# Nanobody substitutions at the surface of a STAS domain

An arginine at the end of a helix marks the site studied here on a STAS domain-containing protein from Balneolaceae. Nearby lie a lysine on a strand and a threonine and proline in a loop. All structures and binding effects described are computed estimates that would need confirming by experiment.

Target sequence: MNIIDTHKEGQVLSVTIHSHFNLRTKNKIESRLTPGINKLTINLINCNFIDSEGVIFLHEWLKSGNDLLLKKPPPIFFEILEILELDDLWDLENIIIN

Starting nanobody (VHH): QVQLVESGGGLVQAGGSLRLSCAASGLTFSNYNLGWFRQAPGKEREFVAAIDLEGETGYADSVKGRFTISRDNSKNTQYLQMNSLKPEDTAVYYCAALNPHLDDPGSRTIYWGQGTQVTVSS

A model of the two together, with the target as the first chain:
Amino acid sequence: MNIIDTHKEGQVLSVTIHSHFNLRTKNKIESRLTPGINKLTINLINCNFIDSEGVIFLHEWLKSGNDLLLKKPPPIFFEILEILELDDLWDLENIIIN
Amino acid sequence: QVQLVESGGGLVQAGGSLRLSCAASGLTFSNYNLGWFRQAPGKEREFVAAIDLEGETGYADSVKGRFTISRDNSKNTQYLQMNSLKPEDTAVYYCAALNPHLDDPGSRTIYWGQGTQVTVSS
Repeated sequence: MNIIDTHKEGQVLSVTIHSHFNLRTKNKIESRLTPGINKLTINLINCNFIDSEGVIFLHEWLKSGNDLLLKKPPPIFFEILEILELDDLWDLENIIIN
Repeated sequence: QVQLVESGGGLVQAGGSLRLSCAASGLTFSNYNLGWFRQAPGKEREFVAAIDLEGETGYADSVKGRFTISRDNSKNTQYLQMNSLKPEDTAVYYCAALNPHLDDPGSRTIYWGQGTQVTVSS
């Protein structure tokens, strides 16, 4: 069983996470990030937990000038954003979809 | 020193085929996500194709169904098979390599080749 499913369309990587979004999951996503990808769409409907490794990865992605969409992030995601003082930096209306 | 060297470019008639190769020295492609880009005169460099460490591929819409990227890690080489070529495919083609697992997450270096000219005449 794969902990993530991915597909590429043009310069977009689409990811569905079937487990926790932690260091292991981050490393799996990174192995799929080919030259030219500038947008990451992550479906978190099956993901009940994200830790600081997951959130920091997404922050660095945005900081590099790339685009991000997150579908159905778990409640803990917003708690970690606040703890890391990122909640005011992210354009949440344009990043998060439910 | 890292070097990526493209070969296989040239002049071809519309509808024809070319196979580009990119051989690397100074790095091991089996650890890298790979790709091809192209730049036509007066245009920005644009994405063409990519292949990741798992073997999954991605293509620009303009080349889907006509171009195929592949890799041969035993030869430290990647390839771009270009079929049904059109004059709009005329460009300098660059191979690219990216190490996905850097110690510094904010620093993702892409190594580029010098480019090979592909010219498609009608």

Numbering is sequential along each chain and follows no antibody scheme. In the starting model, binder D52 in CDR2 forms salt bridges with target K8 and R32, while N33 in CDR1 hydrogen-bonds to the target backbone at S31 and L33. Binder A50 rests on target T34, and binder F37, A96 and L98 surround target P35. Each variant is compared with the parent sequence, the best design up to that point.

## A to E at position 50, D to N at 52

Changing A to E at position 50 and D to N at 52 is predicted to make binding much weaker. No reliable complex emerges. Asparagine removes the charge paired with target K8 and R32, and glutamate may crowd target T34, so either could be responsible.

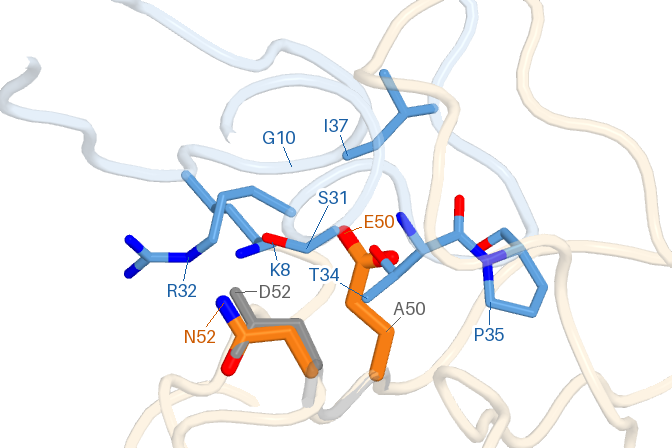
Substitutions at 50 and 52 overlaid on the parent pose (old side chains gray, new orange), with target residues including K8, R32 and T34 in blue. These views use one predicted model apiece and draw its polar contacts as dashes; the description keeps to bonds found in a majority of the models.

## D to N at position 52, L to E at 53, Y to N at 59, I to M at 110

Owing to these four substitutions, the modelled interaction is severely undermined, and the binder cannot be placed with confidence. In the parent, binder L53 leans on target S31, while Y59 and I110 only graze the target. Loss of the D52 charge is again a plausible but unisolated cause.

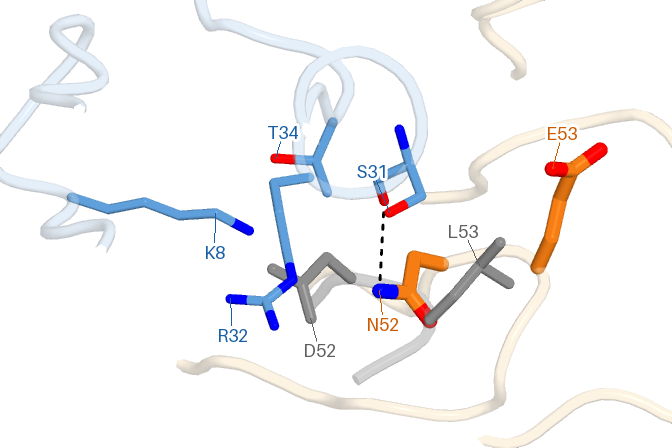
Substitutions at 52 and 53 with target K8, S31, R32 and T34.

## L to P at position 53

The binder bearing L to P at position 53 is predicted to engage the target less tightly than the parent sequence does. Proline scarcely reaches target S31, and binder E56 shifts from target R32 toward K8. Reduced packing or a constrained CDR2 backbone may explain the decline.

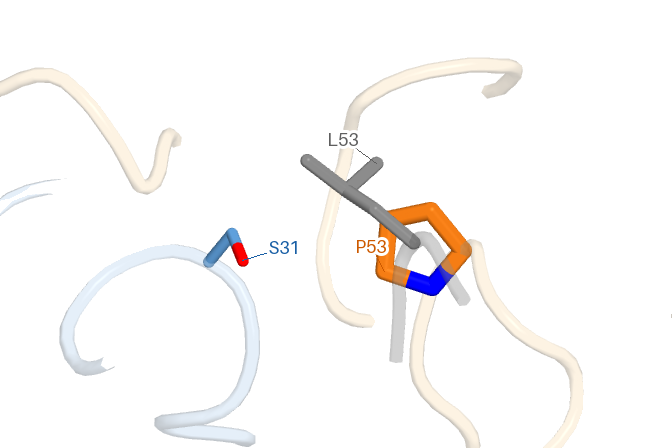
L to P at position 53 with target S31.

## L to A at position 53, Y to Q at 59, P to Y at 100, R to D at 108

With these four substitutions, the binder is expected to bind far less tightly. The model gives no dependable arrangement. Alanine shortens the side chain against target S31, tyrosine adds bulk near target E30, and aspartate reverses a CDR3 charge, but their effects cannot be separated. The starting sequence remains the parent.

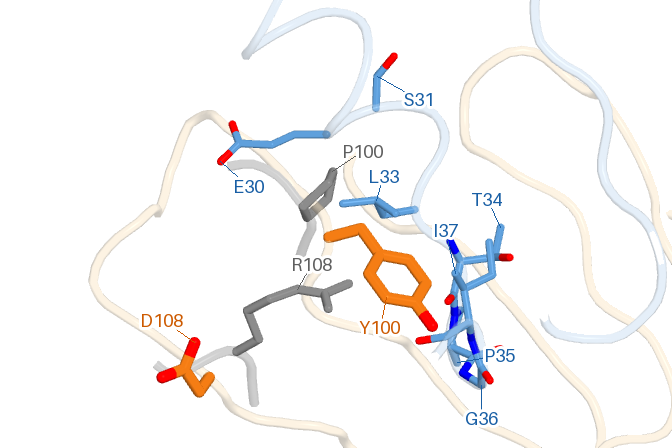
Substitutions at 100 and 108 overlaid on the parent pose, with target residues including E30, S31 and L33.

## P to F at position 105

Predicted binding by the variant with P to F at position 105 surpasses that of the parent sequence, and the substitution is carried forward. Proline brushes target E60, whereas phenylalanine makes no lasting contact. The benefit may be indirect, through a rearranged CDR3: binder R108 gains a salt bridge with target E30 and L98 reaches target T34, although binder N33 loses its hydrogen bond to target S31.

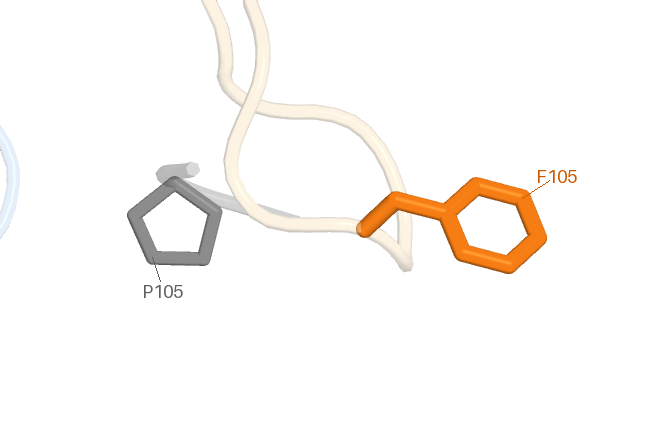
P to F at position 105, with the parent overlaid on the variant's pose.

## A to T at position 50, E to Y at 56

If A changes to T at position 50 and E to Y at 56, the binder is predicted to bind less strongly. Threonine keeps the contact with target T34. In the parent, binder E56 hydrogen-bonds to target T6 and pairs with target K8 and R32, whereas tyrosine only lies against R32. Losing these polar contacts may outweigh gains elsewhere, including a salt bridge from binder E54 to target K28.

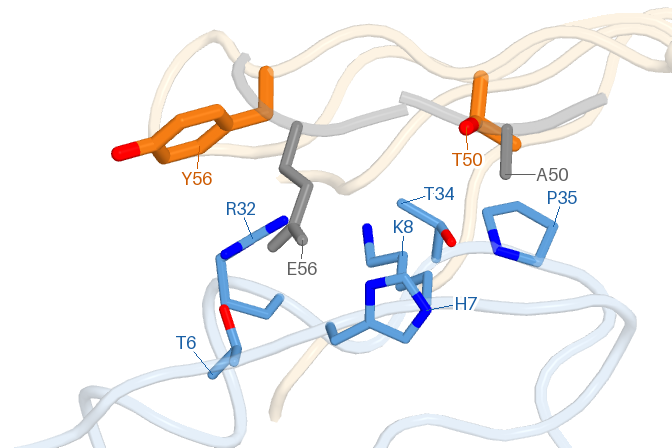
Substitutions at 50 and 56 with target residues including T6, K8, R32 and T34.

## D to G at position 103

Due to D to G at position 103, the computed interaction is weakened, and the parent stands. Neither residue touches the target consistently, so the contacts do not explain this result.

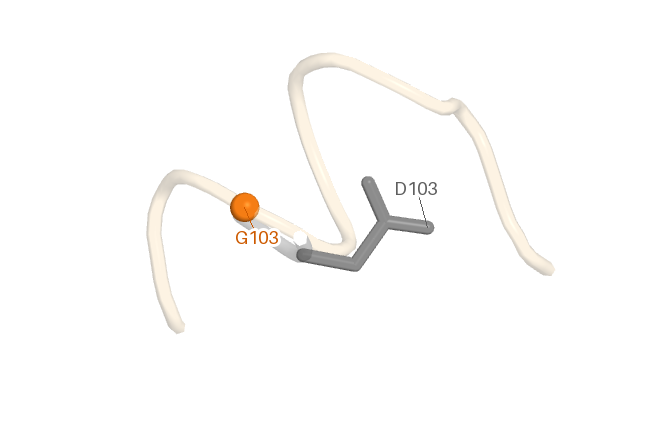
D to G at position 103.

## G to N at position 58, H to F at 101, D to G at 103, D to S at 104

The binder bearing these four substitutions is predicted to engage the target more tightly, and it becomes the parent sequence. Where glycine hardly reaches target K8, N58 lies against it and hydrogen-bonds to target T34 and the G10 backbone. Binder F101 trades histidine's hydrogen bond with target E30 for packing against target N27 and S31.

Binder G103 and S104 make no persistent contact. Positions 58 and 101 are the likelier sources of the gain, since G103 alone is unfavorable, but neither is tested separately.

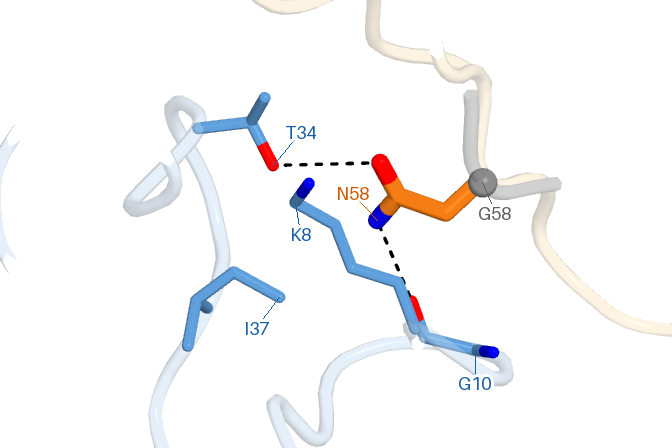
G to N at position 58 with target K8, G10, T34 and I37.

## L to S at position 102

With L to S at position 102, the binder is expected to bind about as tightly as before. Neither side chain holds a contact with the target, and the parent is unchanged.

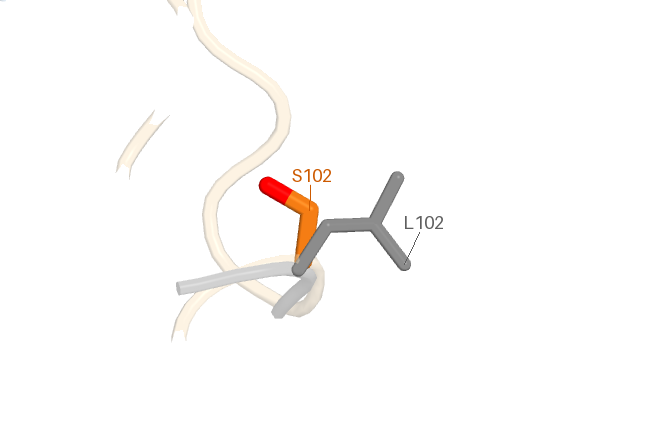
L to S at position 102.

## D to G at position 52, P to R at 100

Predicted binding by the variant with D to G at position 52 and P to R at 100 trails far behind the parent's. No convincing bound structure is found. Glycine cannot form the salt bridges to target K8 and R32, and arginine may fit poorly where proline meets target S31.

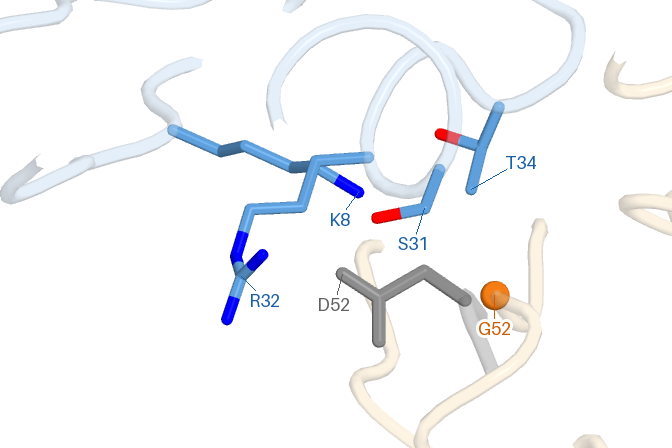
D to G at position 52 with target K8, S31, R32 and T34.

## P to A at position 100, L to S at 102

If P changes to A at position 100 and L to S at 102, the binder is predicted to bind more strongly. Both substitutions are carried forward. Alanine gives up most of the contact with target S31, but binder S102 now hydrogen-bonds to target K26 and E30. The binder's G103 backbone also bonds to target K26, and S104 to target E53.

Because serine alone changes little in the same parent, the gain depends on alanine. Removing the proline ring plausibly lets CDR3 settle against the target helices. Whether alanine would suffice without serine is untested.

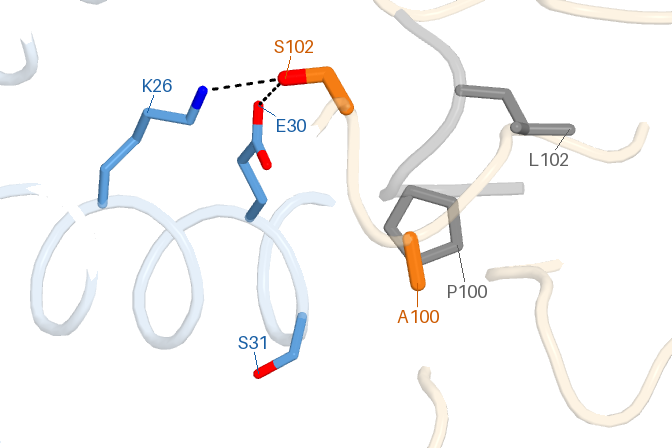
Substitutions at 100 and 102 with target K26, E30 and S31.

## T to I at position 28

After T to I at position 28, the modelled interaction is essentially undisturbed. This CDR1 position has no stable target contact with either side chain. Binder F47 gains packing against target P35 without evident benefit, and the substitution is not kept.

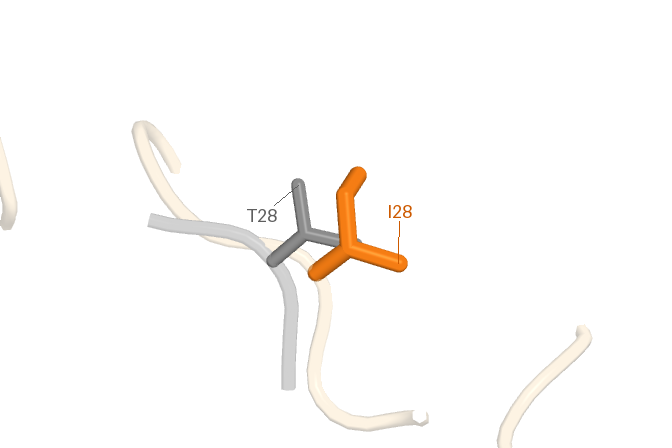
T to I at position 28.

## D to V at position 52, L to Y at 53, L to K at 98, F to W at 105

The binder bearing these four substitutions is predicted to engage the target far less tightly than the parent sequence does. Its placement is uncertain, and several causes are possible. Valine cannot pair with target K8, and lysine puts a charge where leucine covers target P35. Tryptophan enlarges binder F105, which by now fits against target S52, E53 and I56.

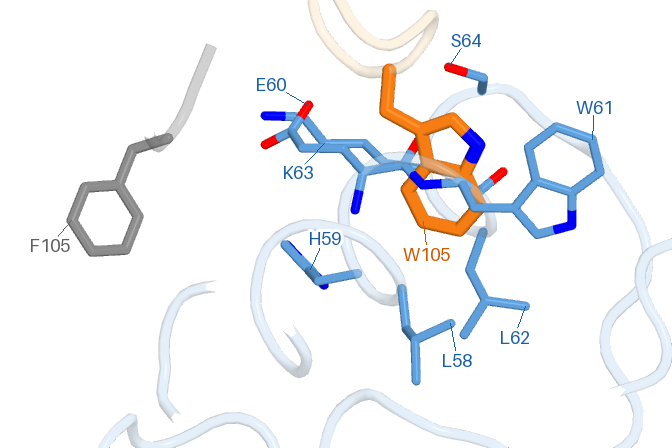
F to W at position 105 overlaid on the parent pose, with target residues L58 through S64.

## G to R at position 103

With G to R at position 103, the binder is expected to bind less tightly. Glycine's backbone hydrogen bond to target K26 gives way to a glancing contact, and binder F101 loses its packing against target N27. Arginine may distort this version of the loop or repel the lysine.

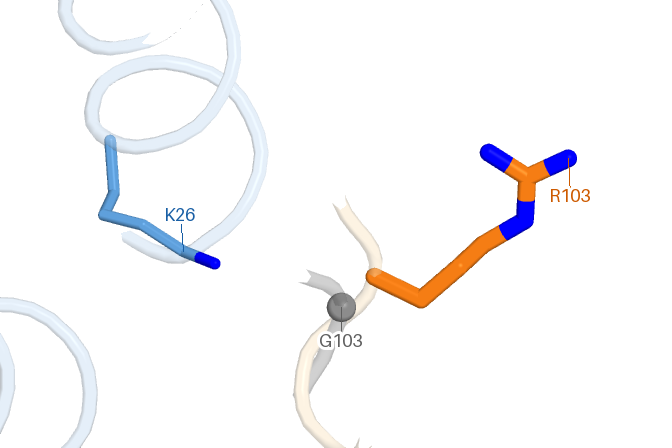
G to R at position 103 with target K26.

## A to W at position 50, N to V at 58

Computed binding by the variant with A to W at position 50 and N to V at 58 falls far short of the parent's. The complex is poorly defined. Tryptophan may be too large beside target T34, and the valine side chain cannot reproduce asparagine's hydrogen bonds to target G10 and T34.

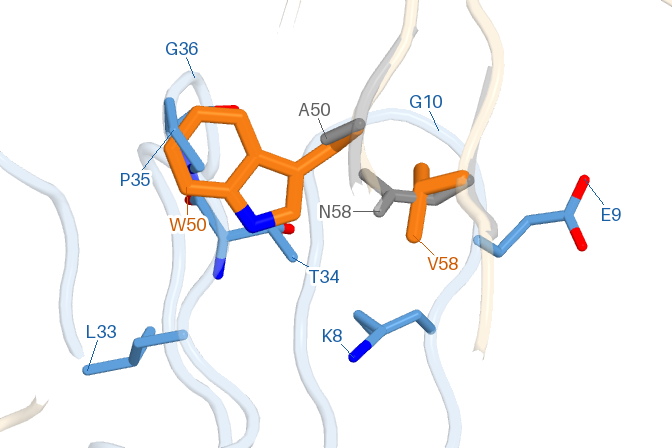
Substitutions at 50 and 58 overlaid on the parent pose, with target residues including K8, G10 and T34.

## I to H at position 51

Changing I to H at position 51 is predicted to weaken binding. Both residues only skim target T34, so the effect may come from a shift in CDR2. Binder L53 gains contacts with target S31, but binder E54 loses its salt bridge to target R32, and binder F47 and E56 lose packing.

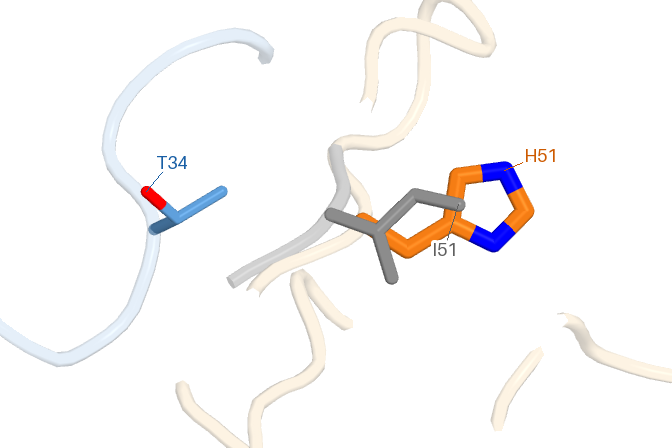
I to H at position 51 with target T34.

## T to P at position 57, S to R at 107

After T to P at position 57 and S to R at 107, the predicted interaction is about the same, and neither substitution is kept. Position 57 makes no sustained contact. Binder R107 forms a salt bridge with target E60 but also approaches the positive target K63, and these effects may cancel.

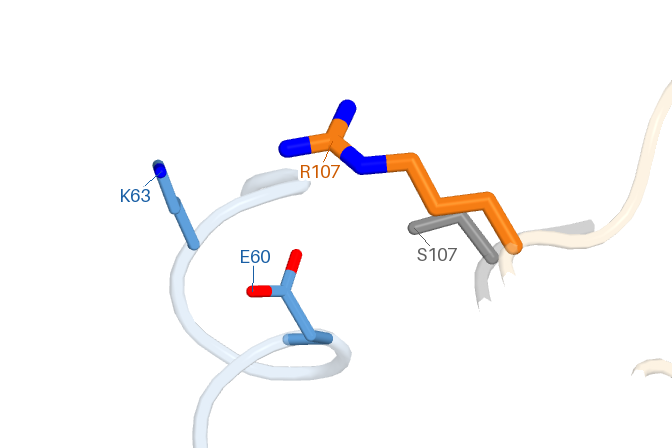
S to R at position 107 with target E60 and K63.

## Final design and interface preferences

The best design is the variant that introduces A100 and S102, inheriting N58, F101, G103, S104 and F105. It is predicted to bind far better than the starting nanobody, through a confidently modelled interface.

Final sequence: QVQLVESGGGLVQAGGSLRLSCAASGLTFSNYNLGWFRQAPGKEREFVAAIDLEGETNYADSVKGRFTISRDNSKNTQYLQMNSLKPEDTAVYYCAALNAFSGSFGSRTIYWGQGTQVTVSS

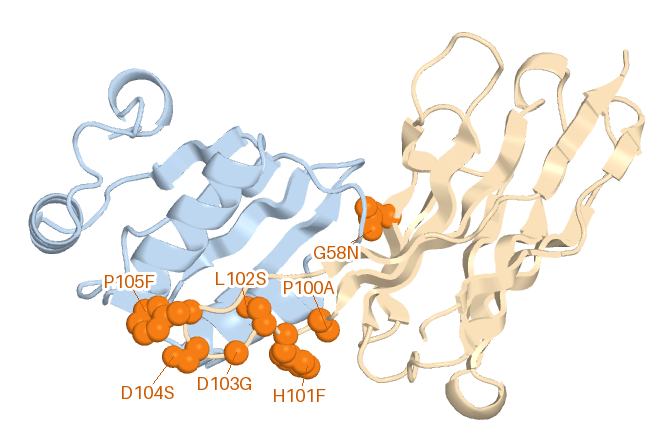
The final complex, with the target pale blue, the binder pale orange and side chains that differ from the start as orange spheres.

The predictions favor acidic side chains at binder positions 52, 54 and 56, facing target K8 and R32. They also favor a small residue at 50 over target T34, hydrogen-bonding asparagines at 33 and 58, and nonpolar F37 and L98 against target P35. In CDR3, the preferred combination has alanine at 100, phenylalanines at 101 and 105 against the target helices, and small residues at 102 to 104 that hydrogen-bond to target K26, E30 and E53. Binder R108 adds hydrogen bonds to the target backbone.

The predictions argue against replacing binder D52 or enlarging A50, although both changes occur only alongside others. Proline at 53, histidine at 51 and arginine at 103 are each unfavorable alone. CDR3 is best judged as a whole, since G103 and S102 bring no predicted gain when introduced singly, yet both hydrogen-bond to the target in the final model.